# Substitutions in a minibinder against CheD

The target was the bacterial probable chemoreceptor glutamine deamidase CheD.

Target sequence: MTAPQPARREAPVTPAAPDAAPSPEQGRPLLAIRARDLVVGVADVKLASERGQRLITYALGSCLGIVIHDPVAGVAGLLHAMLPDSTIDRAKAAVNPAMFVDTGVPLLFRESYKLGAKKERIVVKVAGGAHAGATEDADQFQIGKRNFLMLRKLLWKNNVLLQAHDVGGCQTSRTMVVDVATGAVIIRSQGAETSL

Starting binder sequence: MKLKKYYDSTLDQIKKLFKGGKDLSKELENELKGEDKKDGIDGYIFLENLKQFYAYLKDNGVTDPSEENKKIIKKFKKELKESLKKLFKN

A model of the two together, with the target as the first chain:
């Protein structure tokens, strides 16, 4: 039994009893861009596998931010999909599959396999899918609801776990940050930050 | 769907971020001229990109016409133009 504990590089300076951390760090915006961050635009998809990278997408209204993570391969991906079904506009889906949930999610998975991810290890987290109106019933187009339903259908048909979600709400906007190494997901909305 | 109201509102929010910035706001409006007339999916795409631009500027504290902020705006304009170009290819 000679294996050391997994090393955190910070061991030499661990305080015995952490005092109250400085209060400014608790209110600091999570979203200060870092040099190694990858920004995922609307109707776009990116994958990453380097420790210290984050994937970030802004302004999830009715759109979905869809995260995949393989903790063994260390692969993360983030898709910012706008619309549920590629039959809405097949020409746009042919040019940019990431725009639609039904074509973008398979693309996200296939690209992750190129980096060593395996379907059976992948976990999924999702945020967004807000309603456009002040109530769900006032939202005539229900794009957010339809996006999430399409995702659930795809994951169910393919036996893929949806580990966590922060979906819905009315007239809300979410920013999503993914730690590539750990798969940890932070959502910022209306000045508050939550973990998925 | 009619998206002009939402486009105008989002653009007004962007204008409010810029302290020195009627000239910069006007330059942005000129770059995006005609987008408020789009409807359907094209209108939705432009609106969502504009909202992402607003959120990016707000979360990164882009509130004045400093050289760093001008670089951020230039990068967004390039990315928006490339996204739109990609969208309309056959």
């Amino acid at each position: 039994m000679t294996a050391p504990q997994p090393a955190r590089r910070e061991a030499p300076v661990t305080p015995a009893a952490p005092d109250a951390a400085p209060s400014p760090e608790q209110g600091r915006p999570l979203l200060a861009i870092r040099a190694r961050d990858l920004v995922v635009g609307v109707a776009d998809v990116k994958l990453a596998s380097e420790r210290g990278q984050r994937l970030i997408t802004y302004a999830l209204g009715s759109c979905l931010g869809i995260v995949i993570h393989d903790p063994v391969a260390g692969v993360a991906g983030l898709l910012h999909a706008m619309l549920p079904d590629s039959t809405i506009d097949r020409a746009k889906a042919a040019v940019n599959p990431a725009m639609f949930v039904d074509t973008g999610v398979p693309l996200l998975f296939r690209e992750s396999y190129k980096l060593g991810a395996k379907k059976e290890r992948i976990v999924v987290k999702v945020a967004g899918g807000a309603h456009a109106g002040a109530t769900e019933d006032a939202d005539q187009f229900q794009i957010g609801k339809r996006n999430f339903l399409m995702l659930r259908k795809l994951l169910w048909k393919n036996n893929v776990l949806l580990q966590a979600h922060d979906v819905g709400g009315c007239q809300t906007s979410r920013t999503m940050v993914v730690d590539v190494a750990t798969g940890a997901v932070i959502i910022r909305s209306q000045g508050a930050e939550t973990s998925l | 769907m009619k998206l002009k109201k939402y486009y105008d509102s989002t653009l007004d929010q962007i204008k409010k971020l810029f302290k020195g910035g009627k000239d910069l706001s006007k330059e942005l409006e000129n770059e995006l001229k005609g987008e408020d007339k789009k409807d359907g999916i094209d209108g939705y795409i432009f609106l969502e990109n504009l909202k992402q631009f607003y959120a990016y500027l707000k979360d990164n504290g882009v509130t004045d016409p400093s050289e760093e902020n001008k670089k951020i705006i230039k990068k967004f304009k390039k990315e928006l133009k490339e996204s739109l170009k990609k969208l309309f290819k056959n």

All structures and effects on binding were computed, and none was tested experimentally.

## Step 1: K22D

In silico, the K22D variant's affinity was about on par with that of its parent, the starting design, which was retained. Binder position 22 lay in a loop and made no lasting contact with CheD as either lysine or aspartate, which probably explained why reversing its charge mattered so little.

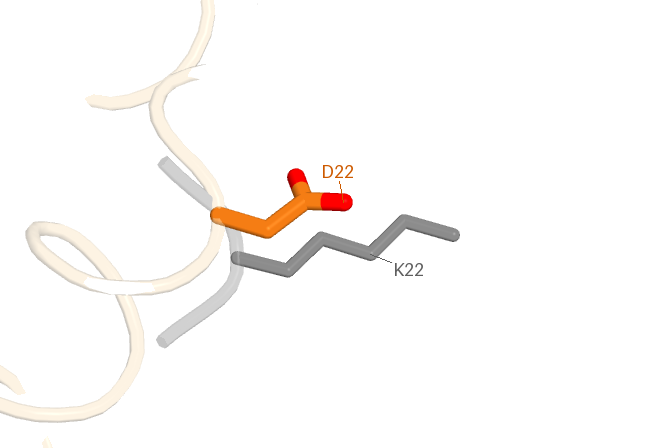
K22D, with the old side chain in gray and the new in orange; target residues, otherwise blue, were too distant to be drawn. Here and below, any dashes link polar atoms that lie close in one sampled model; a bond that most other predictions lack is treated as absent in the text.

## Step 2: I45V, E48F, N49Y, Q52N

By the model's reckoning, the I45V/E48F/N49Y/Q52N variant was a far weaker binder than the parent. All four sites lay on binder helix 3. In the parent, Ile45 rested against target Met82, Lys92 and Met99, while binder Glu48, Asn49 and Gln52 gathered around target Val42. The variant could not be placed reliably. Shortening two side chains while adding two aromatic rings may have spoiled the fit.

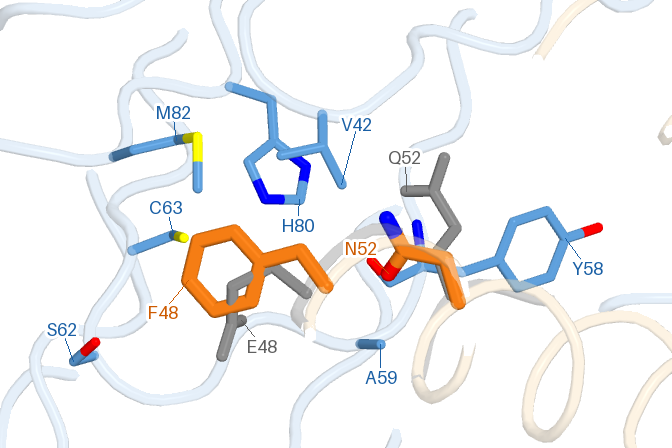
Q52N and E48F overlaid on the parent's pose, with target Val42, Tyr58, Cys63, His80 and Met82.

## Step 3: I41K, Y44I, Q52Y, N60S

The I41K/Y44I/Q52Y/N60S mutant looked like a large setback in the predictions. Binder Ile41 had touched target Leu83, Ile88, Asp89 and Lys92, so a lysine there might have been repelled by Lys92. Binder Tyr44 had hydrogen-bonded to target Ser62 and the Met82 backbone, which an isoleucine side chain cannot do. Q52Y added bulk near target Val42 and Tyr58, and N60S altered a marginal contact. Without a dependable pose, these effects remained conjecture.

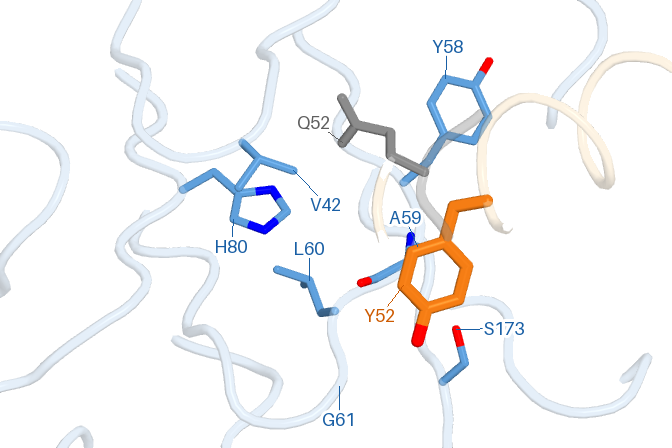
Q52Y overlaid on the parent's pose, with target Val42, Tyr58, Ala59 and His80.

## Step 4: K22D, L32I, D42E, E68K

The combination of K22D, L32I, D42E and E68K counted as a loss for predicted binding. Of these binder positions, only 42 engaged CheD, and the longer glutamate kept the salt bridge to target Lys92. The binder shifted, however. Its Tyr44 lost the hydrogen bond to the target Met82 backbone and the contact with Ile143, and its Glu48 left target Cys63. A new hydrogen bond from binder Gln52 to the target Val40 backbone apparently did not compensate.

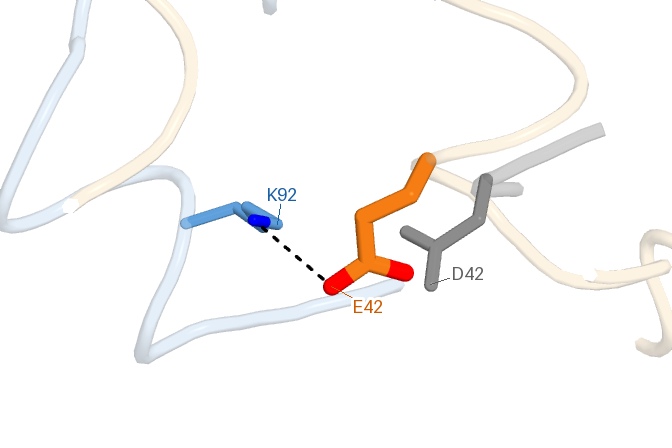
D42E with target Lys92.

## Step 5: D8K, L28I, K51I

The binder bearing D8K, L28I and K51I was predicted to engage CheD far less tightly than the parent did. Binder Asp8 in helix 1 and Leu28 in helix 2 had made no persistent target contact, and Lys51 had only grazed target Ala59. The variant had no trustworthy pose, and the parent's contacts did not explain the loss.

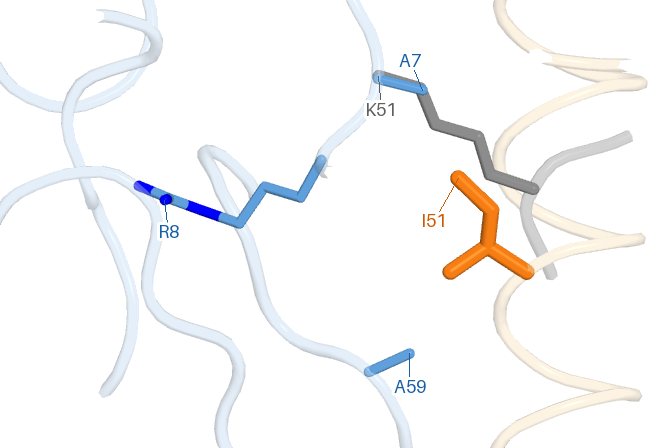
K51I with target Ala7, Arg8 and Ala59.

## Step 6: S9E, N49V, F53E

Next came S9E, N49V and F53E, which together hurt predicted binding. Of the three binder residues, only Asn49 had met the target, at Val42, and the variant's placement was uncertain. Binder Phe53 sat on helix 3 without engaging CheD. If it faced the binder's core, a charged replacement could have disturbed the fold.

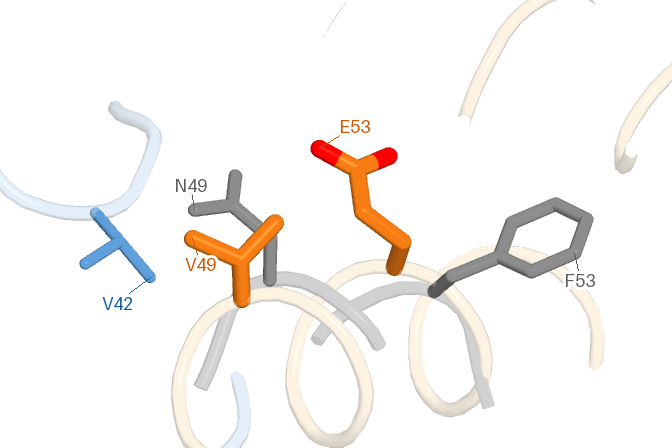
N49V and F53E with target Val42.

## Step 7: Y44H, N49E, K51M, A55V

In silico, the Y44H/N49E/K51M/A55V variant's affinity declined sharply relative to the parent. No convincing complex emerged. Histidine may have been too short to reproduce the hydrogen bonds of binder Tyr44, and N49E put a charge beside the nonpolar target Val42. A55V introduced a branched side chain where alanine had fitted against target Tyr58, while K51M changed a peripheral site.

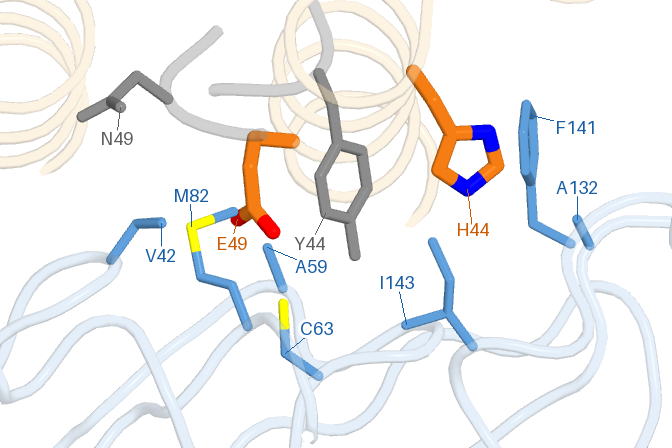
Y44H and N49E with target Val42, Cys63, Met82, Phe141 and Ile143.

## Step 8: N49V, D59W, N60E, L87Y

By the model's reckoning, the N49V/D59W/N60E/L87Y variant was a weaker binder than the parent. Binder Asp59 had lain against target Leu31 and Tyr58, where tryptophan may have been too large. Binder Asn60 had only brushed the same area, and Leu87 on helix 4 had skimmed target Lys92 and Met99. The pose was unresolved, leaving open how binder Val49 suited target Val42.

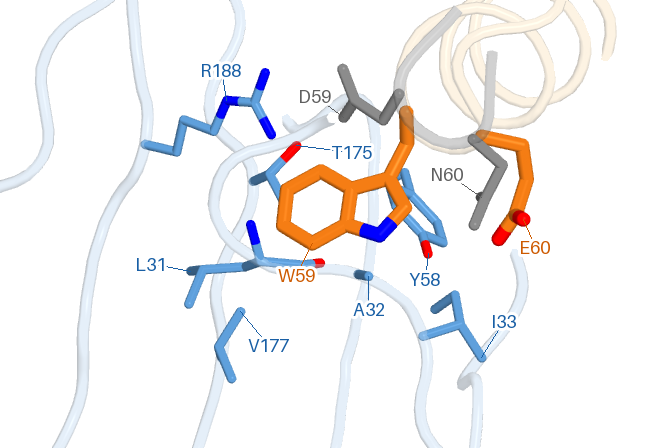
D59W and N60E with target Leu31, Ile33, Tyr58, Thr175 and Arg188.

## Step 9: K33F, D42Y, E48F, D59E

As modelled, the K33F/D42Y/E48F/D59E mutant looked much worse than the parent. D42Y removed the charge that had paired with target Lys92, and E48F again put a rigid ring where a flexible glutamate had fitted among target Val42, Cys63 and Met82. Either seemed a likelier cause than the conservative D59E or the loop substitution K33F, but there was no reliable pose to check.

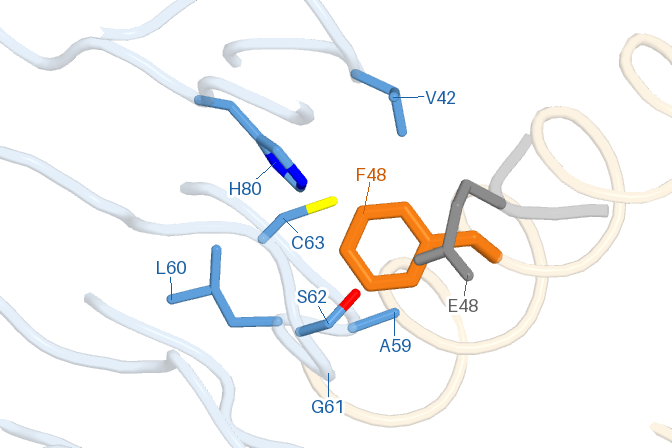
E48F overlaid on the parent's pose, with target Val42, Ala59, Ser62, Cys63 and His80.

## Step 10: I41N, E48W, Y56F, D59I

Together, I41N, E48W, Y56F and D59I amounted to a heavy loss for predicted binding. The substitutions made binder position 41 polar and stripped polar groups from two binder residues beside target Tyr58. The model found no firm placement. Like both earlier variants with an aromatic residue at binder position 48, this one may have been crowded there, although that change was never tested alone.

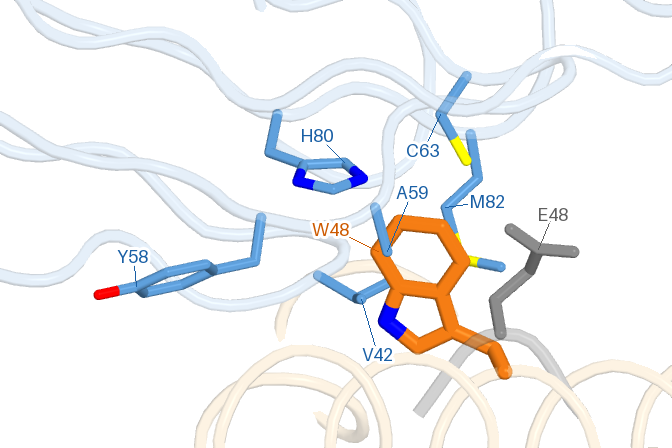
E48W overlaid on the parent's pose, with target Val42, Tyr58, Cys63, His80 and Met82.

## Step 11: I41Y, Y44F, A55W

The binder bearing I41Y, Y44F and A55W was expected to hold CheD far less tightly than the parent did. Y44F deleted the hydroxyl available for bonding to target Ser62 and the Met82 backbone. The other substitutions added large rings near target Leu83 and Tyr58. Crowding was plausible, though the variant could not be positioned with confidence.

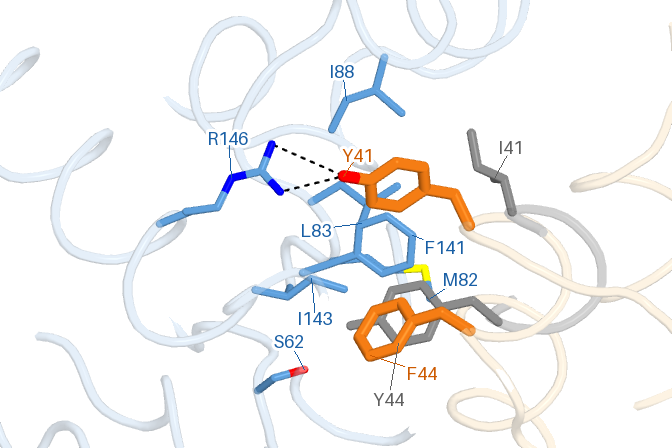
Y44F and I41Y with target Ser62, Met82, Leu83, Ile88 and Ile143.

## Step 12: N49V

Next came N49V alone, which helped predicted binding and gave the new parent. Binder Val49 touched target Val42 as asparagine had, but a nonpolar side chain probably made a better partner for it. Binder Gln52 also gained a hydrogen bond to the target Val42 backbone. The losses in steps 6 and 8 therefore probably came from the accompanying substitutions.

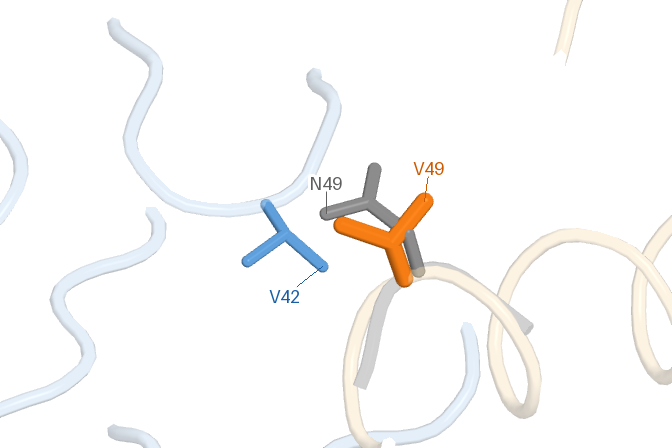
N49V with target Val42.

## Step 13: K33F, I45M, P65F

In silico, the K33F/I45M/P65F variant's affinity improved over the parent, and all three substitutions were carried forward. Binder Met45 kept isoleucine's contact with target Met82 but exchanged Lys92 and Met99 for Val42 and Ala43.

The pose shifted, bringing binder Ala55 against target Tyr58 and binder Tyr56 against target Ile33. Binder Ile41 moved from target Lys92 to Met99, and binder Tyr44 lost target Leu83 and its bond to the Met82 backbone. Neither new loop phenylalanine engaged CheD steadily, but the gain could not be assigned to methionine alone.

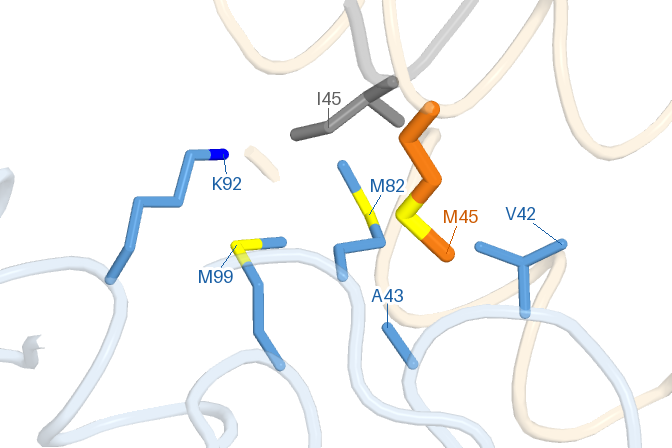
I45M with target Val42, Ala43, Met82, Lys92 and Met99.

## Step 14: Y6E, L32F, Y44W, M45I

By the model's reckoning, the Y6E/L32F/Y44W/M45I variant was a stronger binder than the parent, and it became the new parent. Binder Trp44 gave up tyrosine's hydrogen bond to target Ser62 but covered Leu83 as well as Met82, suggesting that a broad ring suited this nonpolar patch. The restored binder Ile45 met target Met82 and Met99, and binder Ile41 returned from target Met99 to Lys92.

Hydrogen bonds from binder Ser83 to the target Val42 backbone and from binder Lys86 to target Asn96 were lost. Binder Glu6 and Phe32 made no stable contact with CheD, and no substitution's contribution was isolated.

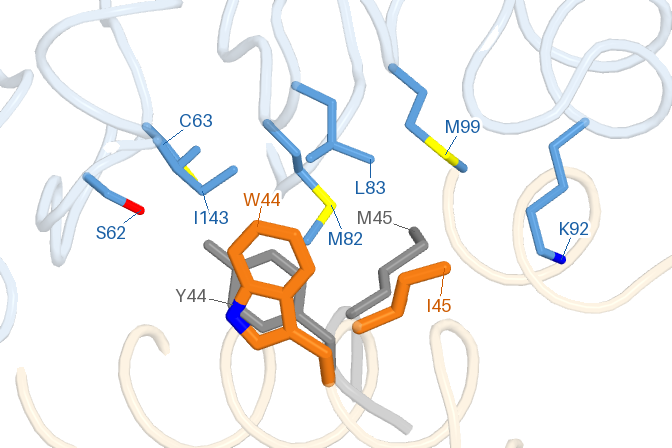
Y44W and M45I with target Ser62, Met82, Leu83, Lys92 and Met99.

## Step 15: K22D, W44Y, E48N

The K22D/W44Y/E48N mutant looked like a setback in the predictions and was dropped. Binder Tyr44 regained its hydrogen bonds to target Ser62 and the Met82 backbone and reached Ile143, so extra local contacts did not guarantee a better design. Binder Asn48 still touched target Val42 and Met82, and binder Asp22 stayed off the interface. On helix 4, binder Ile72 and Lys75 lost target Ile33, and Lys75 lost its bond to the target Ala35 backbone, which may have outweighed the gains.

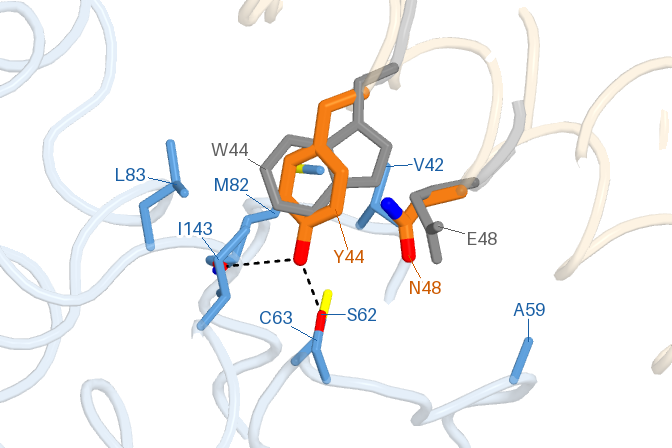
W44Y and E48N with target Val42, Ser62, Met82, Leu83 and Ile143.

## Step 16: W44Y, E48N, Y54F

The set of W44Y, E48N and Y54F counted as a large loss for predicted binding, and the parent was retained. Binder Tyr44 bonded to target Ser62 but not to the Met82 backbone, while binder Asn48 kept glutamate's neighbours. Target Ile33 again lost binder Ile72 and Lys75, and this time Tyr56 too. Binder position 54 had no consistent target contact before or after, so any effect of Y54F was presumably indirect.

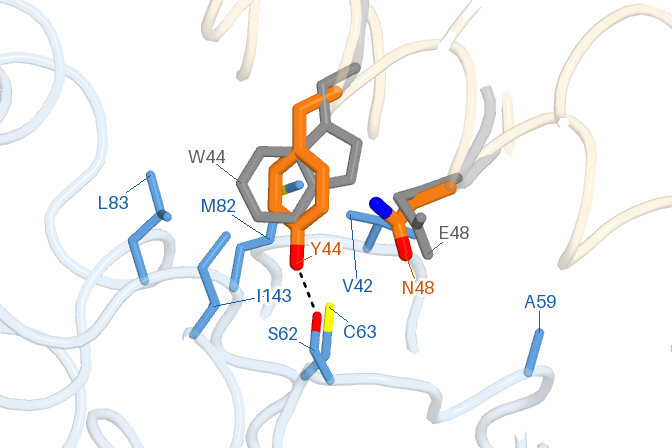
W44Y and E48N with target Val42, Ser62, Cys63, Met82, Leu83 and Ile143.

## Final design

The best design came from step 14 and was predicted to bind far better than the start. It carried Y6E, L32F, K33F, Y44W, N49V and P65F.

Final sequence: MKLKKEYDSTLDQIKKLFKGGKDLSKELENEFFGEDKKDGIDGWIFLEVLKQFYAYLKDNGVTDFSEENKKIIKKFKKELKESLKKLFKN

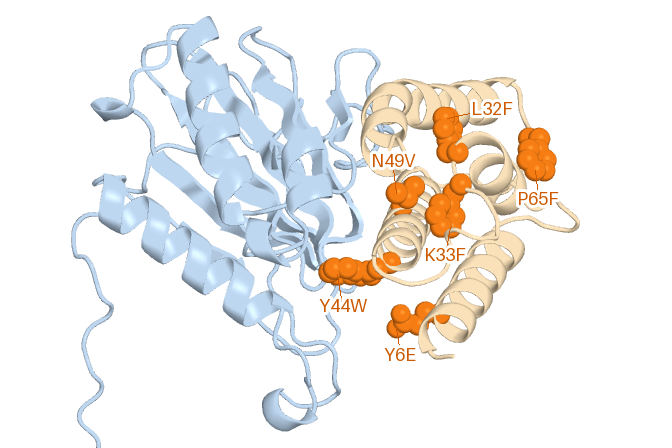
The final complex, with CheD in pale blue, the binder in pale orange and side chains that differed from the start as orange spheres.

## What the predictions favored

Binder helix 3 carried much of the confidently modelled interface. The predictions favored nonpolar side chains facing target Val42, Met82, Leu83 and Met99: tryptophan at binder position 44, isoleucine or methionine at 45, and valine at 49, the only gain isolated to one substitution. Binder Ile41 and the acidic Asp42 held target Lys92, and binder Glu48 lay against target Val42 and Met82.

Further along, binder Gln52 hydrogen-bonded to target Thr57, His80 and the backbones of Val40, Val42 and Tyr58. The binder's small Ala55 and aromatic Tyr56 met target Tyr58, and its Asp59 paired with target Arg188. On helix 4, binder Ile72 and Lys75 covered target Ile33, while binder Glu79 and Lys86 formed salt bridges with target Lys46 and Asp44, respectively.

The predictions disfavored variants with aromatic residues or asparagine at binder position 48, replacements for Ile41, Gln52 or Asp59, larger residues at 55, a charge at 53, or reduced contact with target Ile33. All of these changes came in combinations, so each was a caution rather than a proven rule.